# Fitting a nanobody to a STAS domain

A binder at this site on the STAS domain-containing protein from Blastopirellula faces mixed chemistry. Nonpolar side chains on helices and strands lie among histidines and charged residues, and burying the former must not strand the latter without water or a partner.

Target sequence: MELHVVSHDGDVVQVAVSGRVTQDGSTRETEPISALIGLDAYQRTVLLNMQEADIIDSSGVGWLLTCHKRFNEANGKLIMFNMPQIVANVFKLMRLDSFFHIVANGEAAMRMAQGENRD

Starting nanobody: QVQLQESGGGLVQSGGSLRLSCAASRNLLSYSVIGWYRQAPGNQRELVASISSEGRTGYVDSVKGRFTISRDIAENTVYLQMNSLNPEDTAVYYCKGALLERGRASFYWGKGTQVTVSS

Predicted structure:
Amino acid sequence: MELHVVSHDGDVVQVAVSGRVTQDGSTRETEPISALIGLDAYQRTVLLNMQEADIIDSSGVGWLLTCHKRFNEANGKLIMFNMPQIVANVFKLMRLDSFFHIVANGEAAMRMAQGENRD
Amino acid sequence: QVQLQESGGGLVQSGGSLRLSCAASRNLLSYSVIGWYRQAPGNQRELVASISSEGRTGYVDSVKGRFTISRDIAENTVYLQMNSLNPEDTAVYYCKGALLERGRASFYWGKGTQVTVSS
């Protein structure tokens, strides 16, 4: 799993994830988002582009659940978009597709970030 | 070659203060975030304070109000001012940078500096 910053202009941060969405390997870093963009990330709106995600495992789902909780506690928002069908199917089977903020594409993600929630 | 080098650790009495420095070999604005981590014996490293390329700061609750992260862009140095130290703050302190190149972050650790707080 690799995270990288796509854009950090203004109040919205765009991050992309690539490869296997997982937290196996290093247990020392349990908060990859704050390691990438700082501890104040959870107070902001972060758009997570899932287009390059190959697959997700149980530790990857756990990571996203922890992120969702941290964003909620800090009054920020995590919005995922461009979710590959394989990942979307996992979320639907686990009944997480309506629990997370998931939208189809970057335009919808930006609209949700700006308070326009039409999907 | 070490891209980040910590200094300023030492032995201090409870209630005392220390100022840690993290000298970067690259322009500070090339890092999306620089963070201070600490590792007490038997524990995992934990991120305690962070500063973004835009100057946004974040802290964990256990150090908020006592620790201040700051930077000097001209000196390529990030600081951690630690006040009201107690024995629970005893740890090796590491700086870590997310160096951003073409939208991708590479992570670099300093070698660490020991902080010991006596009762």
């Amino acid at each position: 799993m690799e995270l990288h910053v796509v854009s950090h202009d203004g109040d919205v941060v765009q991050v992309a994830v690539s490869g296997r969405v997982t937290q196996d390997g290093s247990t020392r870093e349990t908060e990859p988002i704050s390691a990438l963009i700082g501890l104040d990330a959870y107070q902001r709106t972060v758009l997570l582009n899932m287009q390059e995600a190959d697959i997700i495992d149980s530790s990857g789902v756990g990571w996203l659940l922890t992120c969702h909780k941290r964003f909620n506690e800090a009054n920020g928002k995590l919005i995922m978009f461009n979710m590959p069908q394989i990942v979307a199917n996992v979320f639907k089977l686990m009944r997480l597709d309506s629990f997370f903020h998931i939208v189809a594409n970057g335009e919808a993600a930006m609209r949700m970030a700006q308070g326009e929630n039409r999907d | 070659q070490v891209q980040l080098q910590e200094s300023g650790g030492g032995l201090v009495q409870s209630g005392g203060s220390l100022r840690l420095s993290c000298a970067a070999s690259r322009n500070l604005l090339s890092y999306s975030v620089i963070g201070w981590y600490r590792q007490a014996p038997g524990n995992q490293r934990e991120l305690v304070a962070s500063i973004s390329s835009e100057g946004r700061t974040g802290y964990v609750d256990s150090v908020k109000g006592r620790f201040t992260i700051s930077r000097d862009i001209a000196e390529n140095t990030v600081y951690l001012q630690m006040n009201s130290l107690n024995p629970e703050d005893t740890a090796v302190y590491y700086c870590k940078g997310a160096l951003l190149e073409r939208g991708r972050a590479s992570f670099y650790w300093g070698k660490g500096t020991q902080v010991t707080v006596s009762s």

All structures and binding outcomes here are computed, and none has been measured. Numbering runs sequentially along each chain, without an antibody scheme. Each variant is built from and compared with the current lead, initially the starting nanobody.

## Gly103 to Asn and Ala105 to Val

In the binder's CDR3 loop, Gly103 forms a backbone-to-backbone hydrogen bond with target Val5, and Ala105 grazes target Leu36. Changing them to Asn and Val gives a poorer predicted binder. Val105 rests against Leu36, but the backbone bond disappears, as does a salt bridge from binder Arg104 to target Glu2. These losses may outweigh the added packing.

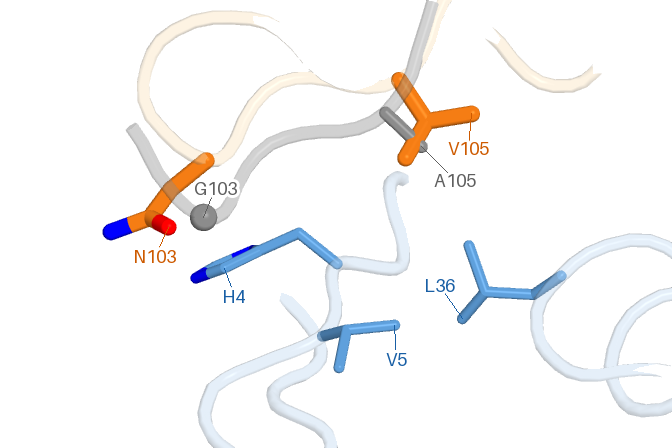
Gly103 to Asn and Ala105 to Val, with old side chains gray, new ones orange, and target His4, Val5 and Leu36 blue. In every panel, a dashed line is a polar contact in that particular model; only those that persist from model to model count as bonds in the text.

## Gly58 to Asp

Gly58, in CDR2, lightly touches target Leu39 and Asp40. With Asp here, predicted affinity decreases sharply. No reliable binding pose emerges, so crowding and repulsion from Asp40 are only possible explanations.

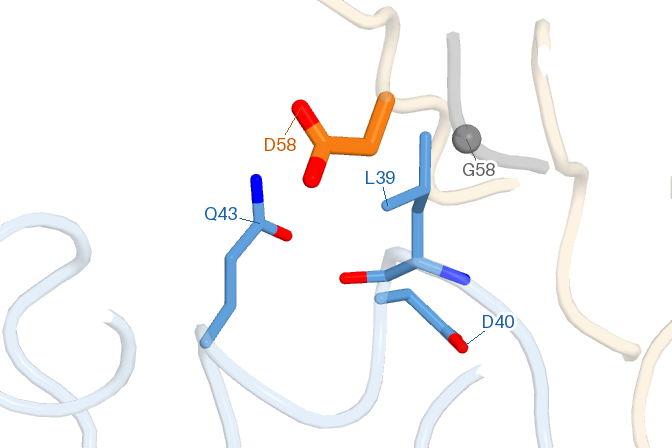
Gly58 to Asp, with target Leu39, Asp40 and Gln43.

## Val33 to Trp

Val33, in CDR1, lies against target Ile37 and Gly38. The Trp variant is a better predicted binder and becomes the current lead. Trp extends the packing to target Leu36 and hydrogen-bonds to its backbone, which valine's side chain cannot do. New salt bridges, from binder Glu54 to target Arg44 and binder Arg56 to target Asp11, may also help.

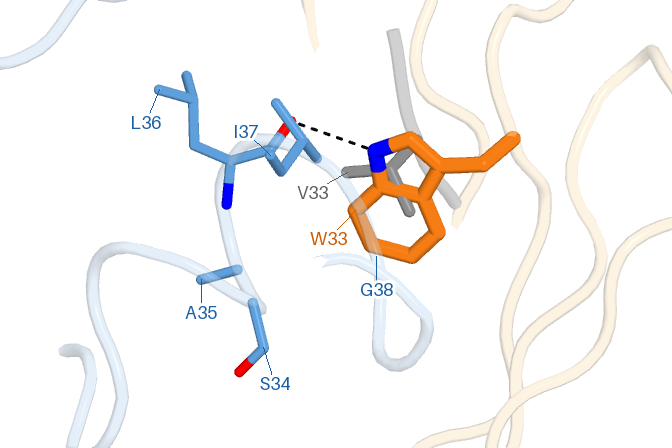
Val33 to Trp, with target Leu36, Ile37 and Gly38.

## Ala105 to Val

Binder Ala105, still skimming target Leu36, now changes to Val alone. Predicted affinity is about the same, and the lead keeps Ala. Val reaches target Val5, but binder Leu100 loses its contact there, suggesting an even trade.

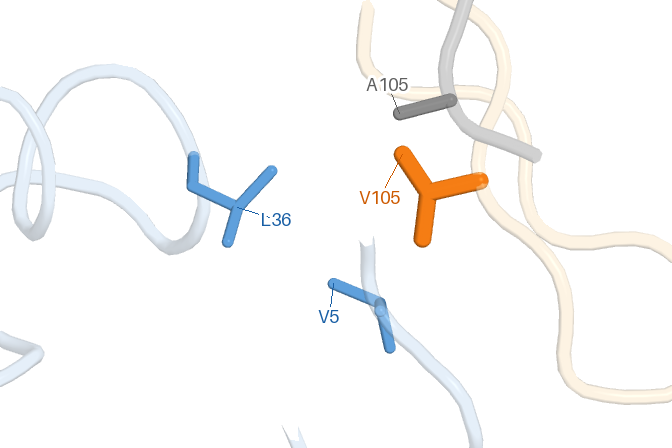
Ala105 to Val, with target Val5 and Leu36.

## Ser32 to Asn

Ser32, in CDR1, has no lasting contact with the target. Predicted affinity increases with Asn, and the change is kept. The longer amide side chain hydrogen-bonds to target His8, plausibly spanning a gap too wide for serine.

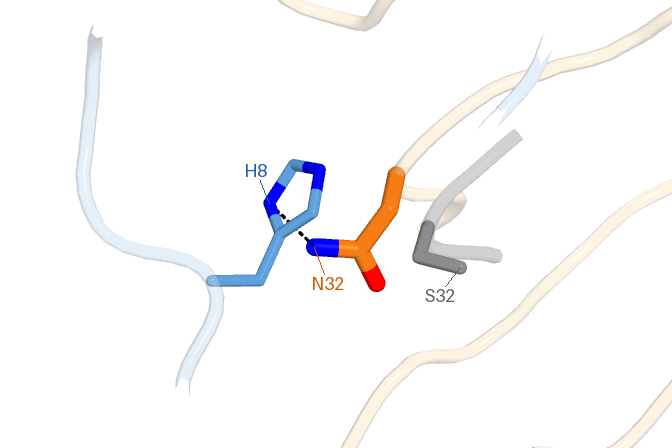
Ser32 to Asn, with target His8.

## Gly103 to Leu

Binder Gly103 pairs with the backbone of target Val5. Leu leaves predicted affinity essentially unchanged and is not adopted. The pairing, which needs no side chain, survives. Binder Arg102 gains a hydrogen bond to the target Val6 backbone, perhaps offsetting the one lost between binder Asn32 and target His8.

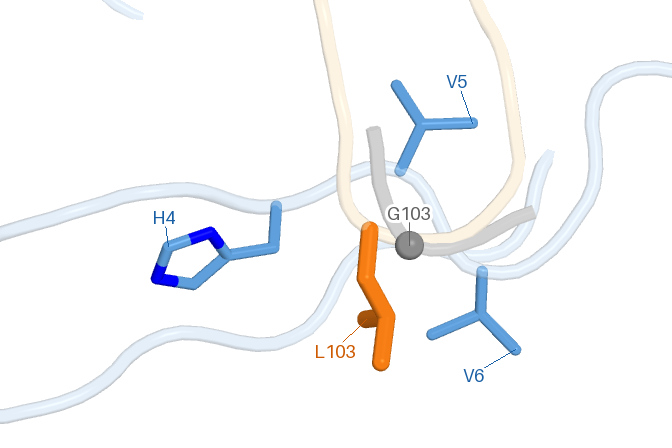
Gly103 to Leu, with target His4, Val5 and Val6.

## Leu100 to Gln

Leu100, in CDR3, nestles against target Val5, His8 and Ile37. Gln makes a poorer predicted binder, so Leu stays. Of those contacts only Val5 remains, and binder Asn32, Thr57 and Gly103 lose hydrogen bonds. In this pose, a polar amide seems to fill leucine's niche poorly.

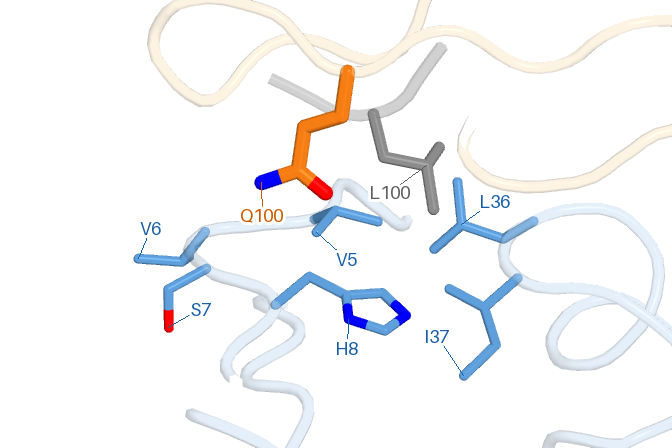
Leu100 to Gln, with target Val5, His8 and Ile37.

## Trp33 to Val, Leu100 to Gln and Ala105 to Val

Binder Trp33 covers target Leu36 through Gly38, Leu100 meets target Val5, His8 and Ile37, and Ala105 brushes target Leu36. When they become Val, Gln and Val, predicted affinity increases, and all three changes carry forward.

The nanobody shifts on the target. Gln100 now hydrogen-bonds to the Val5 backbone, Val105 contacts target His4 and Leu36, and Val33 sits against Leu36 and Ile37. Binder Glu54 also engages target His8, and binder Arg56 bridges to target Asp40. Neither Gln100 nor Val105 helps alone, so the gain probably depends on the combination and its new pose.

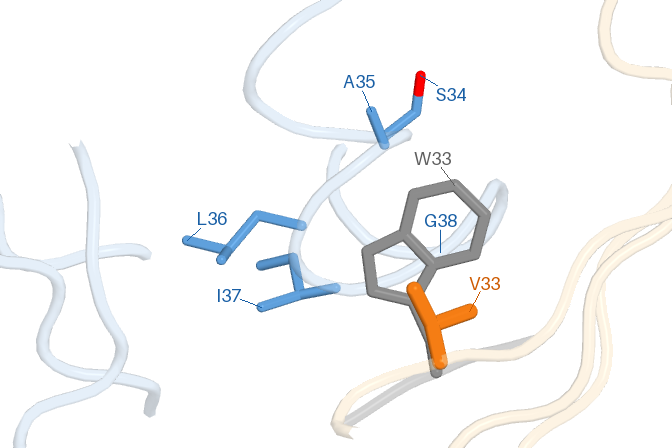
Trp33 to Val, with the old binder laid onto the new pose beside target Ser34 through Gly38.

## Arg56 to His, Thr57 to Asn and Phe107 to Leu

In CDR2, Arg56 forms salt bridges with target Asp11 and Asp40 and bonds to the target Gly10 backbone, while Thr57 grazes Asp40. Phe107, in CDR3, covers target Ala35. Substituting His, Asn and Leu gives a much poorer predicted binder. His56 offers only a hydrogen bond to Asp40, Asn57 remains marginal, and Leu107 loses steady contact. Losing arginine's reach and charge is a likely cause, though no change is isolated.

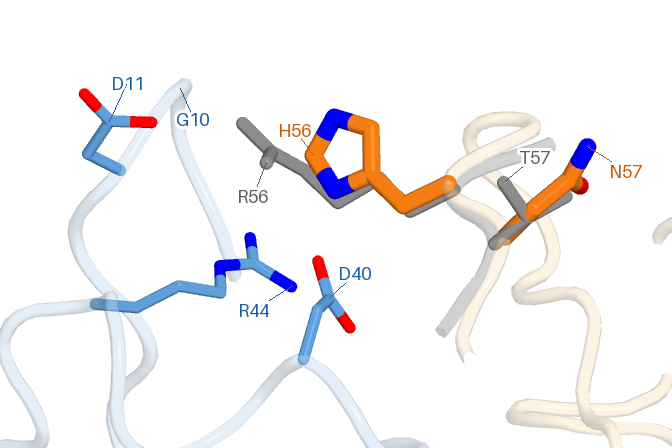
Arg56 to His and Thr57 to Asn, with target Gly10, Asp11, Asp40 and Arg44.

## Gly58 to Arg

Binder Gly58 still just meets target Leu39 and Asp40. Arg causes a large decrease in predicted affinity, and the model finds no convincing pose. Since both charges fare badly here, the position probably needs glycine's small size or backbone freedom.

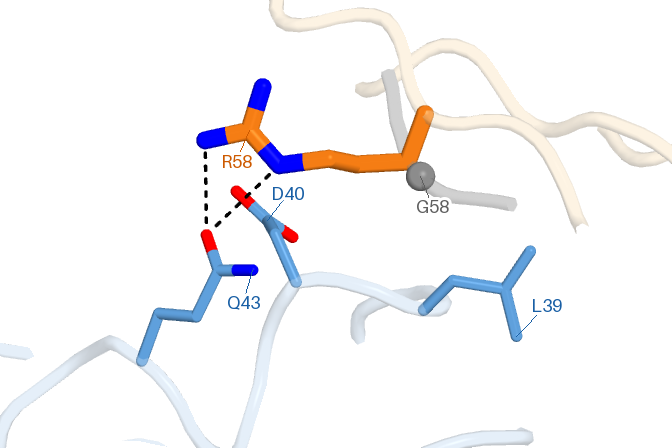
Gly58 to Arg, with target Leu39, Asp40 and Gln43.

## Asn32 to Ser

In the shifted pose, binder Asn32 only skims target Val5 and Leu36. Restoring Ser yields a far poorer predicted binder. Ser makes no stable contact, and salt bridges from binder Glu54 to target Arg44 and binder Arg56 to target Asp11 vanish. Asparagine's own contacts do not explain so large an effect; it may support the pose indirectly.

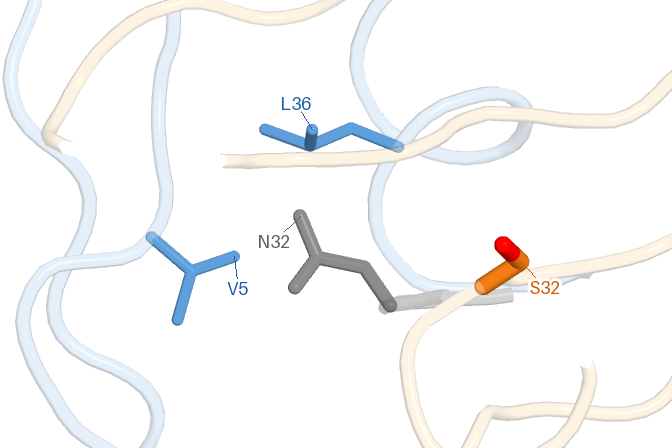
Asn32 to Ser, with target Val5 and Leu36.

## Gln100 to Leu

Binder Gln100 lies against target Val5 and bonds to its backbone. Predicted affinity decreases steeply on returning to Leu. Its side chain cannot hydrogen-bond and finds no steady contact, and the same CDR2 salt bridges are lost. The preferred residue here apparently depends on the pose.

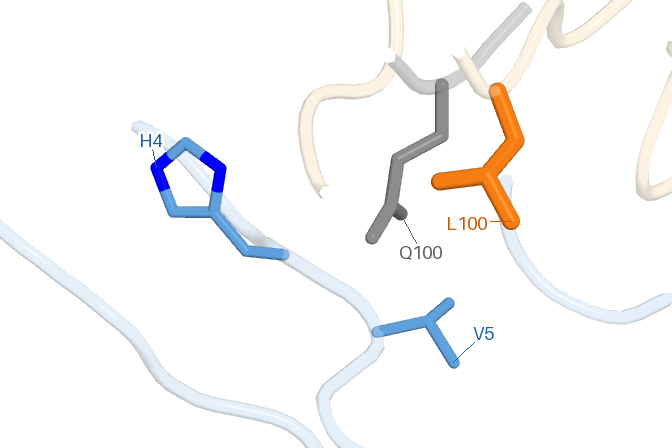
Gln100 to Leu, with target His4 and Val5.

## Gly103 to Arg

Binder Gly103 now makes only glancing contact with target His4. Arg produces a better predicted binder, which becomes the current lead. It lies along His4 and forms a salt bridge with target Glu52, so both length and positive charge probably contribute. Binder Asn32 also settles against target Val5.

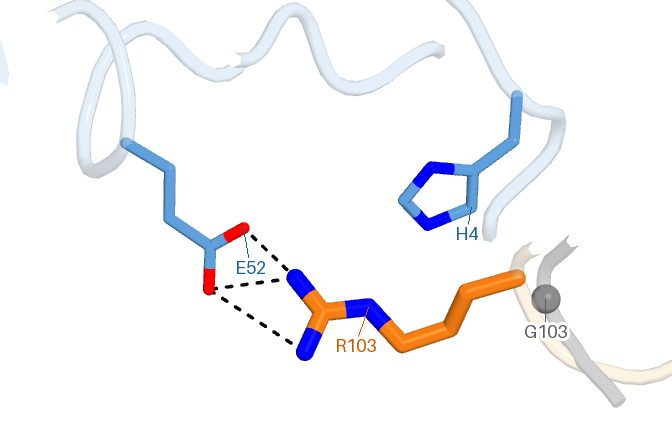
Gly103 to Arg, with target His4 and Glu52.

## Arg102 to Asp

Arg102, in CDR3, has no consistent target partner. Reversing its charge with Asp makes little difference to predicted affinity, and Arg remains. Asp likewise finds no partner, which probably explains the tolerance.

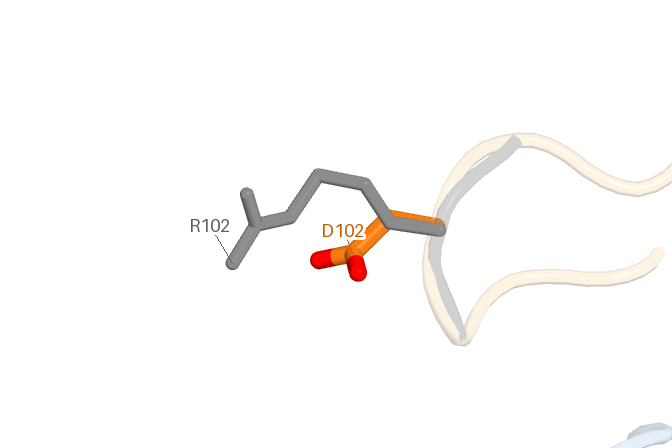
Arg102 to Asp, with no target residue near enough to draw.

## Gln100 to Leu alongside Arg103

In the current lead, Gln100 touches target His4 and Val5 and retains its backbone bond. The Leu variant is a much poorer predicted binder. Leu merely brushes target His8, while binder Asn32, Val33 and Glu54 lose packing. Arg103 evidently cannot compensate for the missing amide.

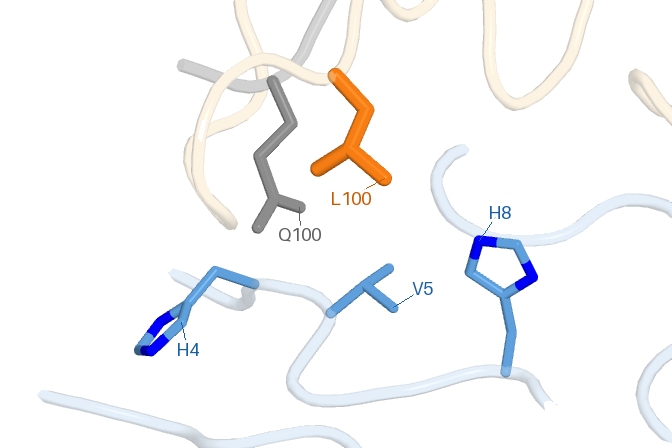
Gln100 to Leu, with target His4, Val5 and His8.

## Gln100 to Leu and Arg103 to Asn

Binder Gln100 bonds to target Val5, Arg103 pairs with target Glu52, and both contact target His4. With Leu and Asn in their places, predicted affinity decreases greatly. Leu100 has no stable contact, and Asn103 only grazes the target strand. Both polar links are gone, although Leu alone already suffices for a large loss.

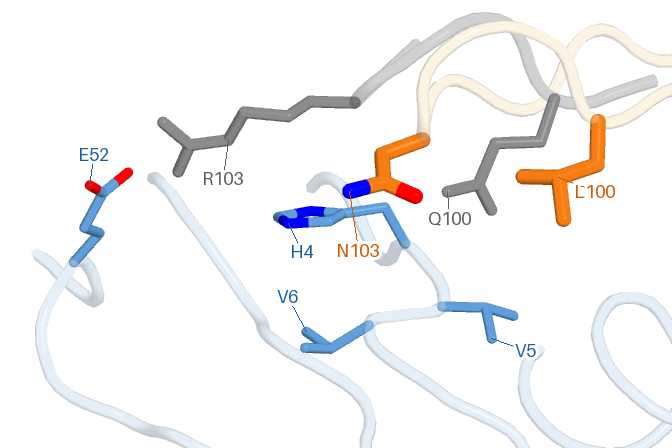
Gln100 to Leu and Arg103 to Asn, with target His4, Val5, Val6 and Glu52.

## Ser50 to Asp and Lys96 to His

Ser50, in CDR2, hydrogen-bonds to the backbone of target Leu39, and Lys96, in CDR3, forms a salt bridge with target Glu29. Changing them to Asp and His increases predicted affinity, and both are kept. Asp50 preserves the backbone bond and adds packing against target Gly38 and Leu39. His96 gives up the salt bridge and scarcely touches target Thr30 and Ala35, but binder framework residues Tyr37 and Arg45 now meet Thr30 and Glu29, respectively. The added packing may outweigh the lost bridge, though neither change can be credited separately.

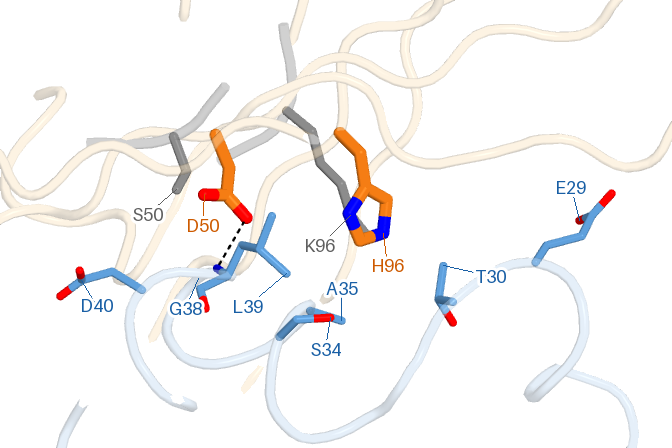
Ser50 to Asp and Lys96 to His, with target Glu29, Thr30, Ala35, Gly38 and Leu39.

## The resulting nanobody

This last variant is the best overall and a far better predicted binder than the start. It differs by Asn32, Asp50, His96, Gln100, Arg103 and Val105, and its interface is modeled with confidence.

Final sequence: QVQLQESGGGLVQSGGSLRLSCAASRNLLSYNVIGWYRQAPGNQRELVADISSEGRTGYVDSVKGRFTISRDIAENTVYLQMNSLNPEDTAVYYCHGALQERRRVSFYWGKGTQVTVSS

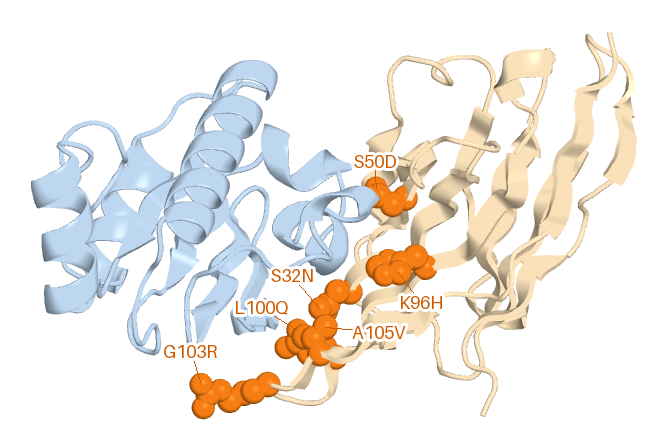
The final complex, with the target pale blue, the binder pale orange and side chains that differ from the start as orange spheres.

## What this target wants from a binder

Along the target strand at His4 and Val5, the predictions favor a backbone-bonding amide at binder position 100 and a long, positive side chain at 103 that reaches target Glu52. Against target Ala35 through Leu39, the favored design places nonpolar Val33, Leu47, Val105 and Phe107, with Asp50 bonding to the backbone. Charges pair nearby: binder Arg56 with target Asp11 and Asp40, and binder Glu54 with target Arg44.

The predictions also favor keeping binder Asn32 and Gly58, despite their sparse contacts, while position 102 tolerates either charge. In the final pose, they argue against Ser at 32, Leu at 100, a charged side chain at 58, and shortening Arg56 and Phe107 together.